Researcher: The target is an excisionase family DNA-binding protein from Corynebacterium: MSKEHRRQERPQRLITQGDAADMLGVSVDTIRRRIADGSIRGFRVGRAVRVCEADAWRLARPIPVTD

The starting binder is a nanobody, numbered sequentially along its chain: DVQLVESGGGLVQAGGSLRLSCAASGFTFSNYLMYWGRQAPGKGREWVSGISQKGKSTAYASSVKGRFTISRDNAKNTLYLQMNNLKPEDTALYYCVKTKGRFIPAFVITEDDLYWGQGTQVTVSS

In silico complex, binder last:
């Protein structure tokens, strides 16, 4: 199911949609929408869709005001 | 009132180690993601590391990954950064950082939406 060109940049860690929702302070439905719009990469693991931990952190990381 | 008080900085030779602490008060610590940031002389602030509410998930800037370890003790309202194999380029003022709200910045966050500690100086000599 994964696209073949992901093997060199595959994230090392995946988390559950529930873990991502708790982390970001949003609903699981919101996480599903972020997967659908491409904001968070989703990966099928068995019958579940897990999310890229790094992508969740990209959304969670504060964006400092740059000079 | 939110307070973030960093400690544990100092002067260390390259290759050495330091452990930073951040004592947090004025909010329910365990409800928030927590972060370390730093500012090197003459440069802007940069994100260093983050840790999830229960400590299950961590993230690091590529420049420190494998050398720094973030952790938290929610019973003590304390955030930690273990820094190993320190390099001169790690020299900076290190800050404990918290967002104003629990909800994460799919909404725009500016510097006014962050609480920063006063910082603790880390100086790494070659």
């Amino acid at each position: 199911m994964s696209k073949e060109h992901r093997r060199q940049e595959r994230p090392q860690r995946l988390i559950t949609q529930g873990d991502a929702a708790d982390m970001l302070g949003v609903s699981v439905d919101t996480i599903r929408r972020r997967i659908a719009d491409g904001s968070i990469r989703g990966f099928r693991v068995g019958r579940a869709v897990r999310v890229c931990e790094a992508d969740a952190w990209r959304l969670a990381r504060p964006i400092p005001v740059t000079d | 009132d939110v307070q973030l008080v960093e400690s544990g900085g100092g002067l260390v030779q390259a290759g050495g180690s330091l452990r930073l602490s951040c004592a947090a008060s004025g909010f329910t610590f365990s409800n928030y993601l927590m972060y370390w940031g730093r500012q090197a002389p003459g440069k802007g602030r940069e994100w260093v590391s983050g840790i999830s509410q229960k400590g299950k998930s961590t993230a690091y800037a590529s420049s420190v990954k494998g050398r720094f370890t973030i952790s938290r003790d929610n019973a003590k309202n304390t955030l930690y950064l273990q820094m190993n194999n320190l390099k001169p380029e790690d020299t900076a003022l290190y800050y404990c950082v918290k967002t104003k709200g629990r909800f994460i910045p799919a909404f725009v966050i500016t510097e006014d939406d962050l609480y920063w500690g006063q910082g603790t100086q880390v100086t790494v000599s070659s």

Where do they meet?

Modeller: On a patch of target helices and loops. The binder's Leu33 rests against target Met23 and Trp57, its CDR2 makes polar contacts from Asp19 to Met23 and at Glu53 and Trp57, and its CDR3 reaches Leu24, Gly25, Ala60 and Pro62. All structures and binding changes here are computed, not measured. Each step is compared with the parent, the best design so far.

Researcher: What's the verdict on Ala59 to His, Arg102 to Asn and Thr110 to Ala?

Modeller: Highly detrimental, by prediction. Ala59 in CDR2 lies against target Trp57, while in CDR3 Arg102 only grazes the target's Leu24 and Thr110 has no lasting contact. The variant has no reliable pose, so the cause is unclear.

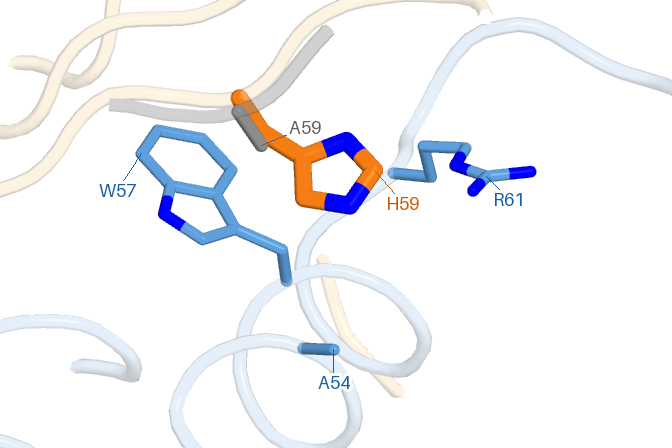
Ala59 to His near target Ala54, Trp57 and Arg61, with the old side chain gray, the new one orange and target residues blue. Dashes in these pictures mark polar contacts in a single prediction; the text goes by what most predictions agree on, which may be fewer bonds.

Researcher: Do Tyr35 to Lys and Ser52 to Gly make a better binder?

Modeller: No, a much poorer one is predicted. Tyr35 in CDR1 hydrogen-bonds to the target's Ala60 backbone and lies against Pro62, whereas Ser52 in CDR2 just brushes Trp57. No dependable pose emerges. Swapping a ring for a flexible, charged chain could hurt beside proline, though either mutation may be responsible.

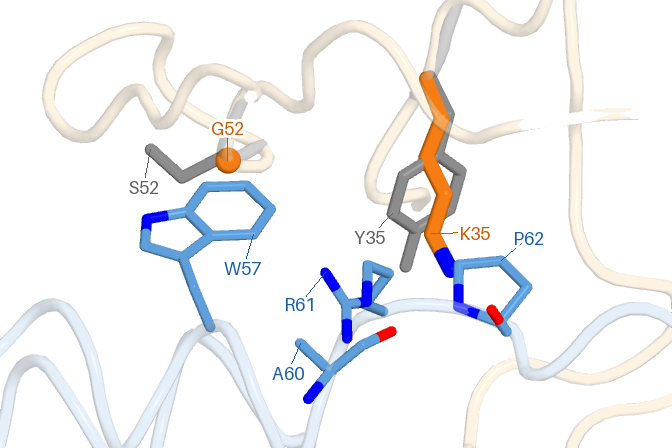
Tyr35 to Lys and Ser52 to Gly, laid onto the parent's pose, with target Trp57, Ala60, Arg61 and Pro62.

Researcher: Does a variant with Gly50 to Met, Thr58 to Phe and Ile104 to Val outperform the parent?

Modeller: No, it is predicted to underperform badly. Gly50 and Thr58 in CDR2 skim target Trp57. Ile104 in CDR3 touches the target's Ala60 and shares a backbone hydrogen bond with Leu24. The larger CDR2 side chains might crowd the tryptophan, but the variant cannot be placed reliably.

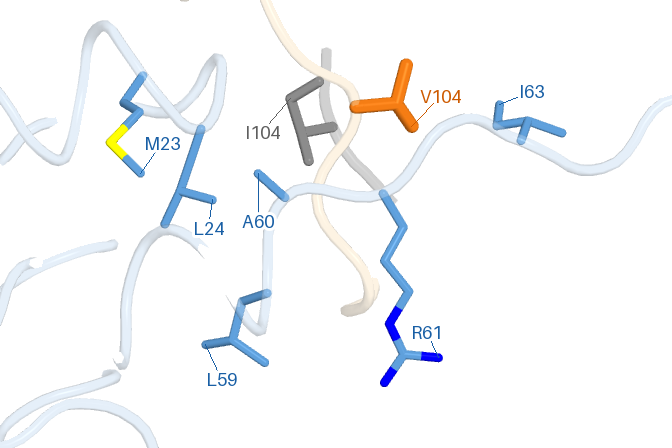
Ile104 to Val, with target Met23, Leu24, Leu59 and Ala60.

Researcher: What is the net effect of Ala106 to Trp?

Modeller: No net effect is expected. This CDR3 alanine hardly reaches target Leu59, while the tryptophan lies against target Arg34. Aromatic rings often pair well with arginine, but this contact brings no evident benefit, so the parent stands.

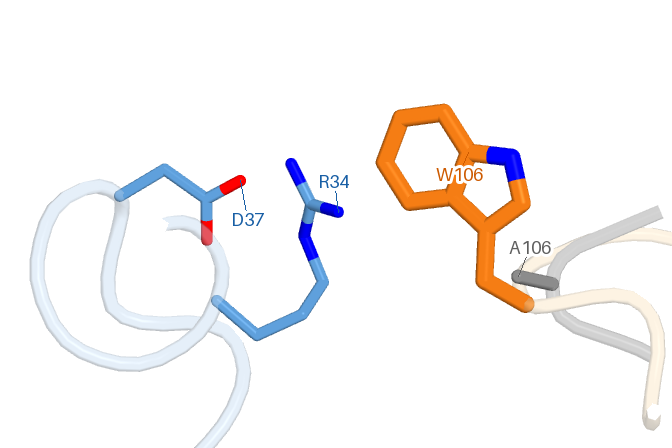
Ala106 to Trp, with target Arg34 and Asp37.

Researcher: What's the binding verdict on Ser52 to Arg with Gln53 to Asn?

Modeller: Unfavorable: much weaker predicted binding. Gln53 in CDR2 hydrogen-bonds to the target backbone at Asp22 and Met23, and the shorter asparagine may not reach. Arginine also brings bulk and charge where serine only brushes target Trp57. With the pose uncertain, both explanations are tentative.

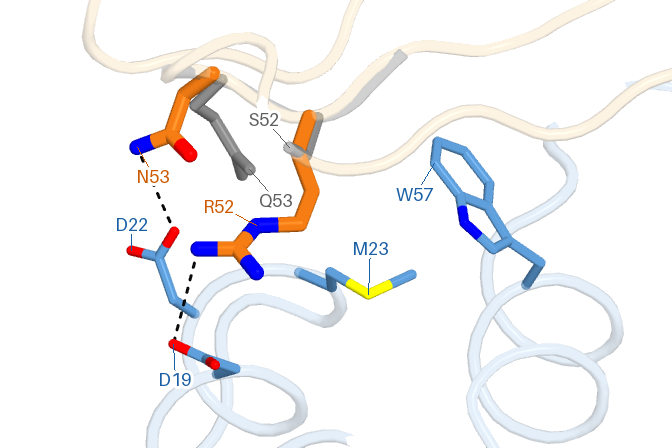
Ser52 to Arg and Gln53 to Asn, with target Asp19, Asp22, Met23 and Trp57.

Researcher: Your verdict on Ser52 to Met, Ser57 to Gly and Arg102 to Leu?

Modeller: Strongly detrimental in the predictions, which settle on no clear pose. Ser52 and Arg102 make only glancing contacts, but Ser57 in CDR2 hydrogen-bonds to target Glu53 and Trp57. Glycine has no hydroxyl, making it a suspect, although this step doesn't isolate it.

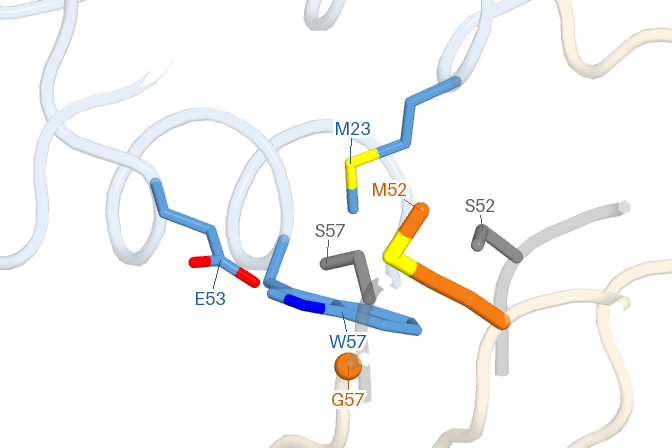
Ser52 to Met and Ser57 to Gly, with target Met23, Glu53 and Trp57.

Researcher: Is the binder better with Ser57 to Gln alone?

Modeller: No, it is predicted to be far poorer, with no trustworthy pose. Glutamine can hydrogen-bond too, but it is longer. I infer that target Glu53 and Trp57 need a polar group at serine's short reach.

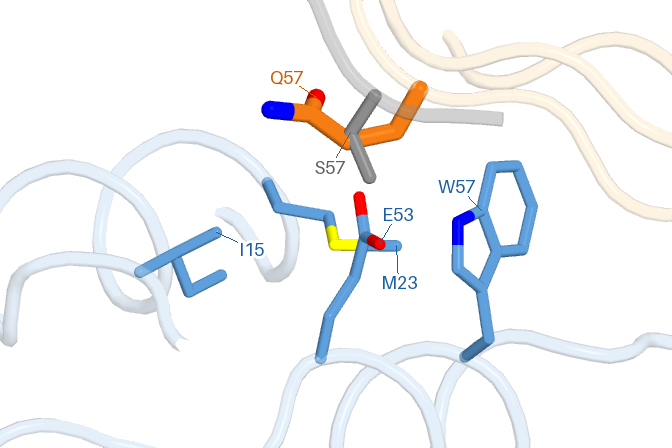
Ser57 to Gln, with target Ile15, Met23, Glu53 and Trp57.

Researcher: Does Thr99 to Ala with Ile104 to Val outperform the parent?

Modeller: No, it underperforms in the model. Thr99 in CDR3 lightly touches target Pro62, and Ile104 meets target Leu24 and Ala60. Both side chains shrink, but the variant's placement is too uncertain to show which matters.

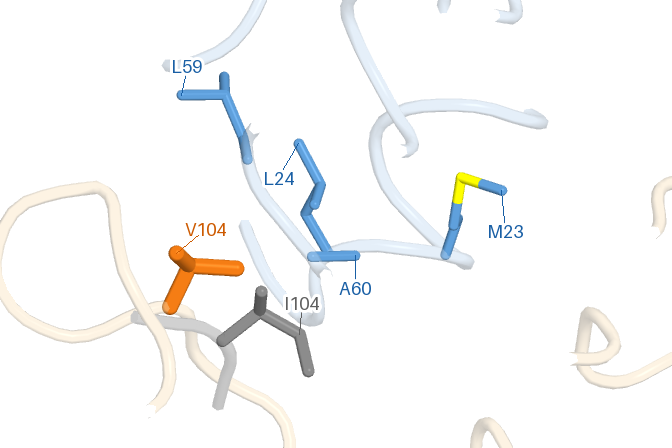
Ile104 to Val, with target Met23, Leu24, Leu59 and Ala60.

Researcher: What net effect does Phe103 to Ile have?

Modeller: None is predicted. Either side chain at this CDR3 position rests on target Gly25, and the binder's Ser57 fits closer against Glu53 in the variant. The aromatic ring seems dispensable here. The starting design remains the parent.

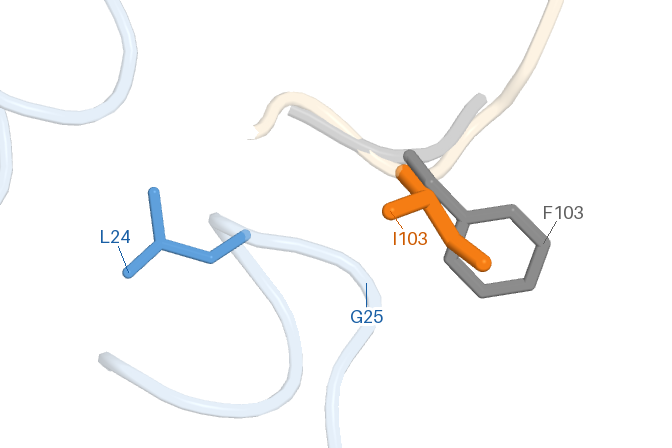
Phe103 to Ile, with target Leu24 and Gly25.

Researcher: What's the binding verdict on Ser52 to Met with Glu111 to Phe?

Modeller: Favorable: stronger predicted binding, and this becomes the parent. Where serine only brushed target Trp57, Met52 lies against Asp19 and Met23. Glu111 in CDR3 had no lasting partner, but Phe111 covers target Pro62, Ile63 and Pro64 and forms a backbone hydrogen bond with Ile63. That nonpolar stretch plausibly suits a ring better than a charge.

The pose shifts, and the binder's framework Trp47, Ser57 and Phe107 gain contact with target Pro62, Glu53 and Leu24, respectively. Neither mutation can take sole credit, but Met52 is evidently acceptable with Ser57 and Arg102 intact.

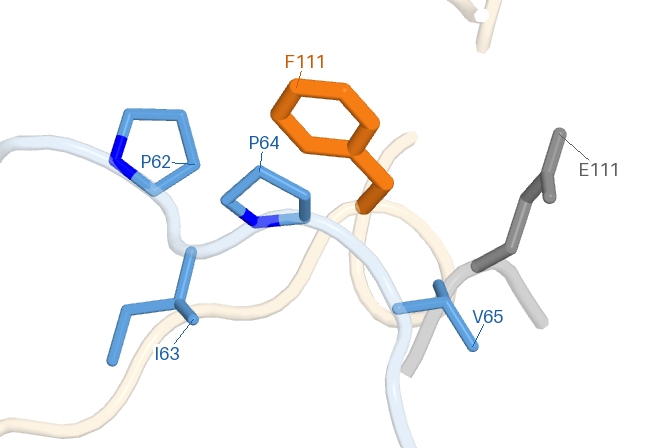
Glu111 to Phe, with the old binder laid onto the new pose, beside target Pro62, Ile63, Pro64 and Val65.

Researcher: And the verdict on Gly101 to Ser?

Modeller: Beneficial, as modelled, so it is carried forward. Neither residue at this CDR3 position holds a contact with the target, and the binder's Ser57 even loses its close fit against Glu53. The contacts don't explain the gain, though serine might restrain a flexible loop.

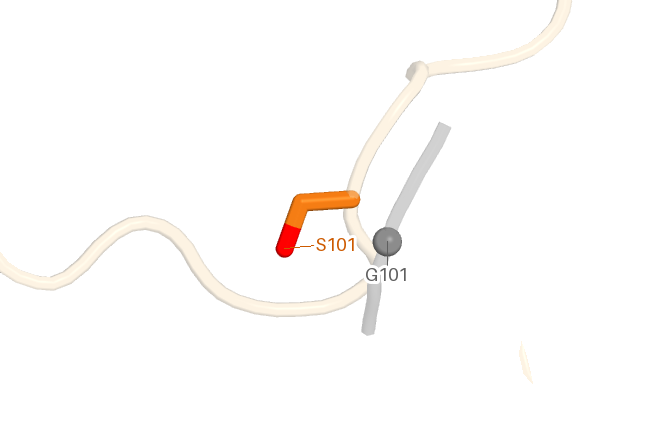
Gly101 to Ser, with no target residue close enough to be drawn.

Researcher: Do Lys56 to Arg, Val108 to Gly and Ile109 to Val give a better binder?

Modeller: Yes, a better one is predicted, and all three enter the parent. Arg56 in CDR2 keeps lysine's salt bridge to target Asp19. In CDR3, Val108 lay against target Ile63, whereas glycine only grazes Leu59. Val109 gives up isoleucine's contact with target Ala60 but retains Pro62 and the backbone hydrogen bond to Ile63.

Elsewhere, the binder's Ser57 fits against Glu53 again, Gln53 loses its bond to Met23, and Phe103 leaves Gly25. With so much contact lost, the gain has no obvious source.

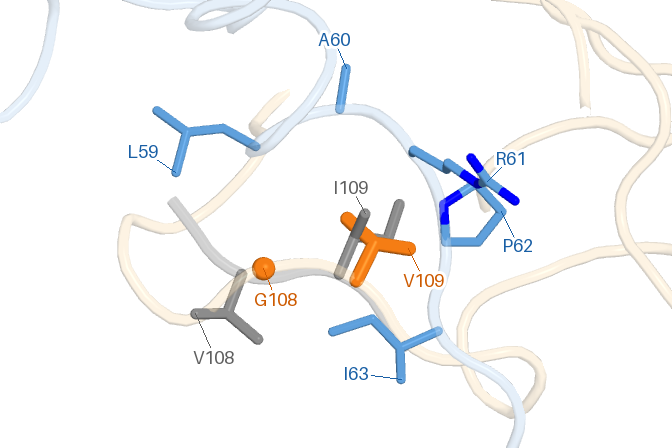
Ile109 to Val and Val108 to Gly, with the target stretch from Leu59 to Ile63.

Researcher: Does Ile104 to Thr outperform this parent?

Modeller: No, it is expected to underperform. Threonine keeps isoleucine's backbone bond and contact with target Leu24, and adds a hydrogen bond to that residue's backbone. The binder's Phe103 moves from target Val26 to Gly25. The spot beside Leu24 probably prefers a nonpolar side chain, since a new hydrogen bond need not repay the cost of taking a hydroxyl out of water.

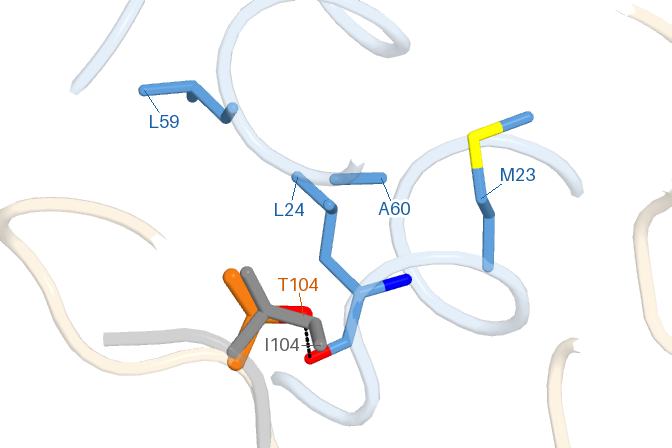
Ile104 to Thr, with target Met23, Leu24, Leu59 and Ala60.

Researcher: What is the net effect of Lys54 to Ser, Ala59 to Met and Ile104 to Val?

Modeller: No net change is predicted. In CDR2, Ser54 lacks lysine's faint contact with target Asp22, and Met59 lies on Trp57 as alanine did. Val104 keeps its hold on target Leu24 and adds Leu59 and Ala60. The binder's Val109 gains Ala60 and a backbone bond to Leu59, while Ser57 loosens against Glu53. More contact doesn't guarantee improvement, and the parent stays.

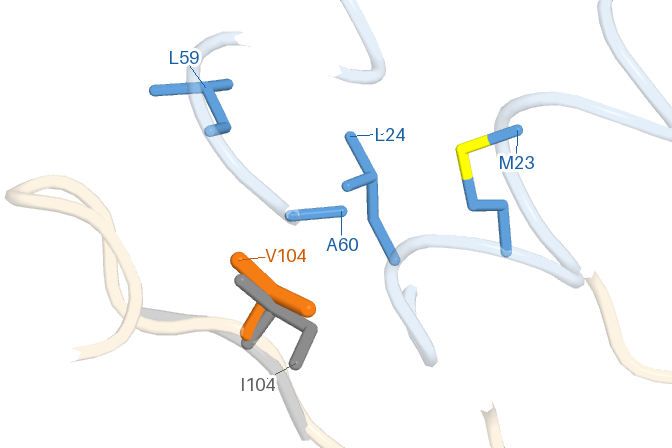
Ile104 to Val, with target Met23, Leu24, Leu59 and Ala60.

Researcher: What's the binding verdict on Ile104 to Val by itself?

Modeller: Indifferent: no real predicted change, so isoleucine stays. Valine preserves the backbone bond and contact with target Leu24 and also touches Leu59. It is shaped much like threonine, which suggests polarity was the trouble there. The earlier losses involving valine may reflect its companion mutations or the different parent.

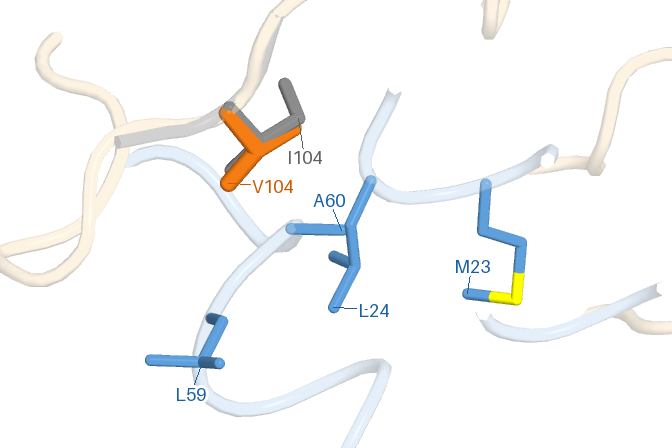
Ile104 to Val, with target Met23, Leu24, Leu59 and Ala60.

Researcher: Your verdict on Ser57 to Gly by itself?

Modeller: Severely detrimental, the predictions say. Serine hydrogen-bonds to target Glu53 and Trp57, whereas glycine hardly reaches either. Taken with the glutamine result, this suggests the position needs both a polar group and a short side chain.

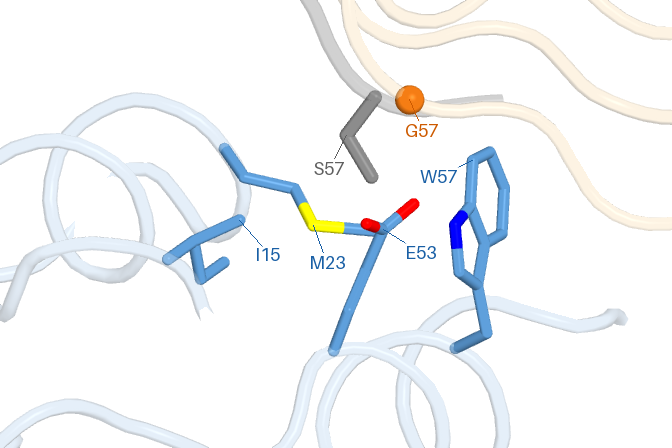
Ser57 to Gly, with target Ile15, Met23, Glu53 and Trp57.

Researcher: Which design comes out best overall?

Modeller: The one carrying Ser52 to Met, Lys56 to Arg, Gly101 to Ser, Val108 to Gly, Ile109 to Val and Glu111 to Phe. It is predicted to bind far better than the start, with a confidently modelled interface: DVQLVESGGGLVQAGGSLRLSCAASGFTFSNYLMYWGRQAPGKGREWVSGIMQKGRSTAYASSVKGRFTISRDNAKNTLYLQMNNLKPEDTALYYCVKTKSRFIPAFGVTFDDLYWGQGTQVTVSS

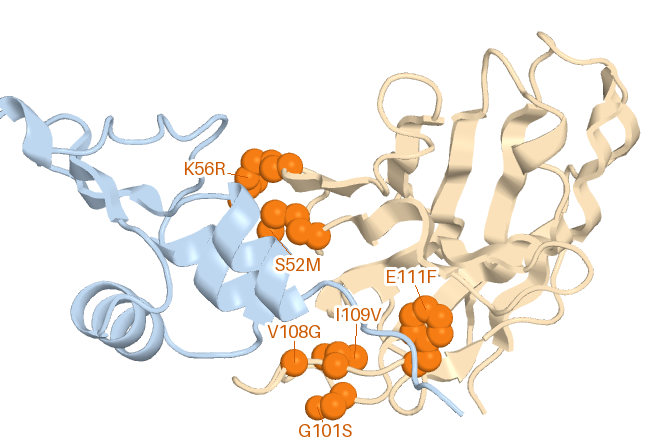
The whole final complex, with the target pale blue, the binder pale orange and side chains that differ from the start as orange spheres.

Researcher: So what does this target want from a binder?

Modeller: Most clearly, the predictions favor serine at binder position 57, bonded to target Glu53 and Trp57, and nonpolar isoleucine or valine at 104, beside target Leu24.

They also favor a design whose CDR3 follows the target's Pro62 to Val65, with Val109 and Phe111 supplying nonpolar surface and backbone bonds to Ile63, and Asp112 meeting Val65. The binder's Tyr35, Trp47 and Leu114 gather around Pro62. Across the site, its Leu33 and Met52 cover target Met23, Gln53 bonds to the Asp22 backbone, and a positive charge at 56 pairs with Asp19. None of these is tested alone, so their individual worth is less certain. Serine is favored over glycine at 101, despite making no steady contact.

Binder positions 103 and 106 tolerated other hydrophobic residues in the starting design, without predicted gain. The predictions argue against glycine or glutamine at 57 and threonine at 104 and, more tentatively, against replacing Tyr35 or Gln53.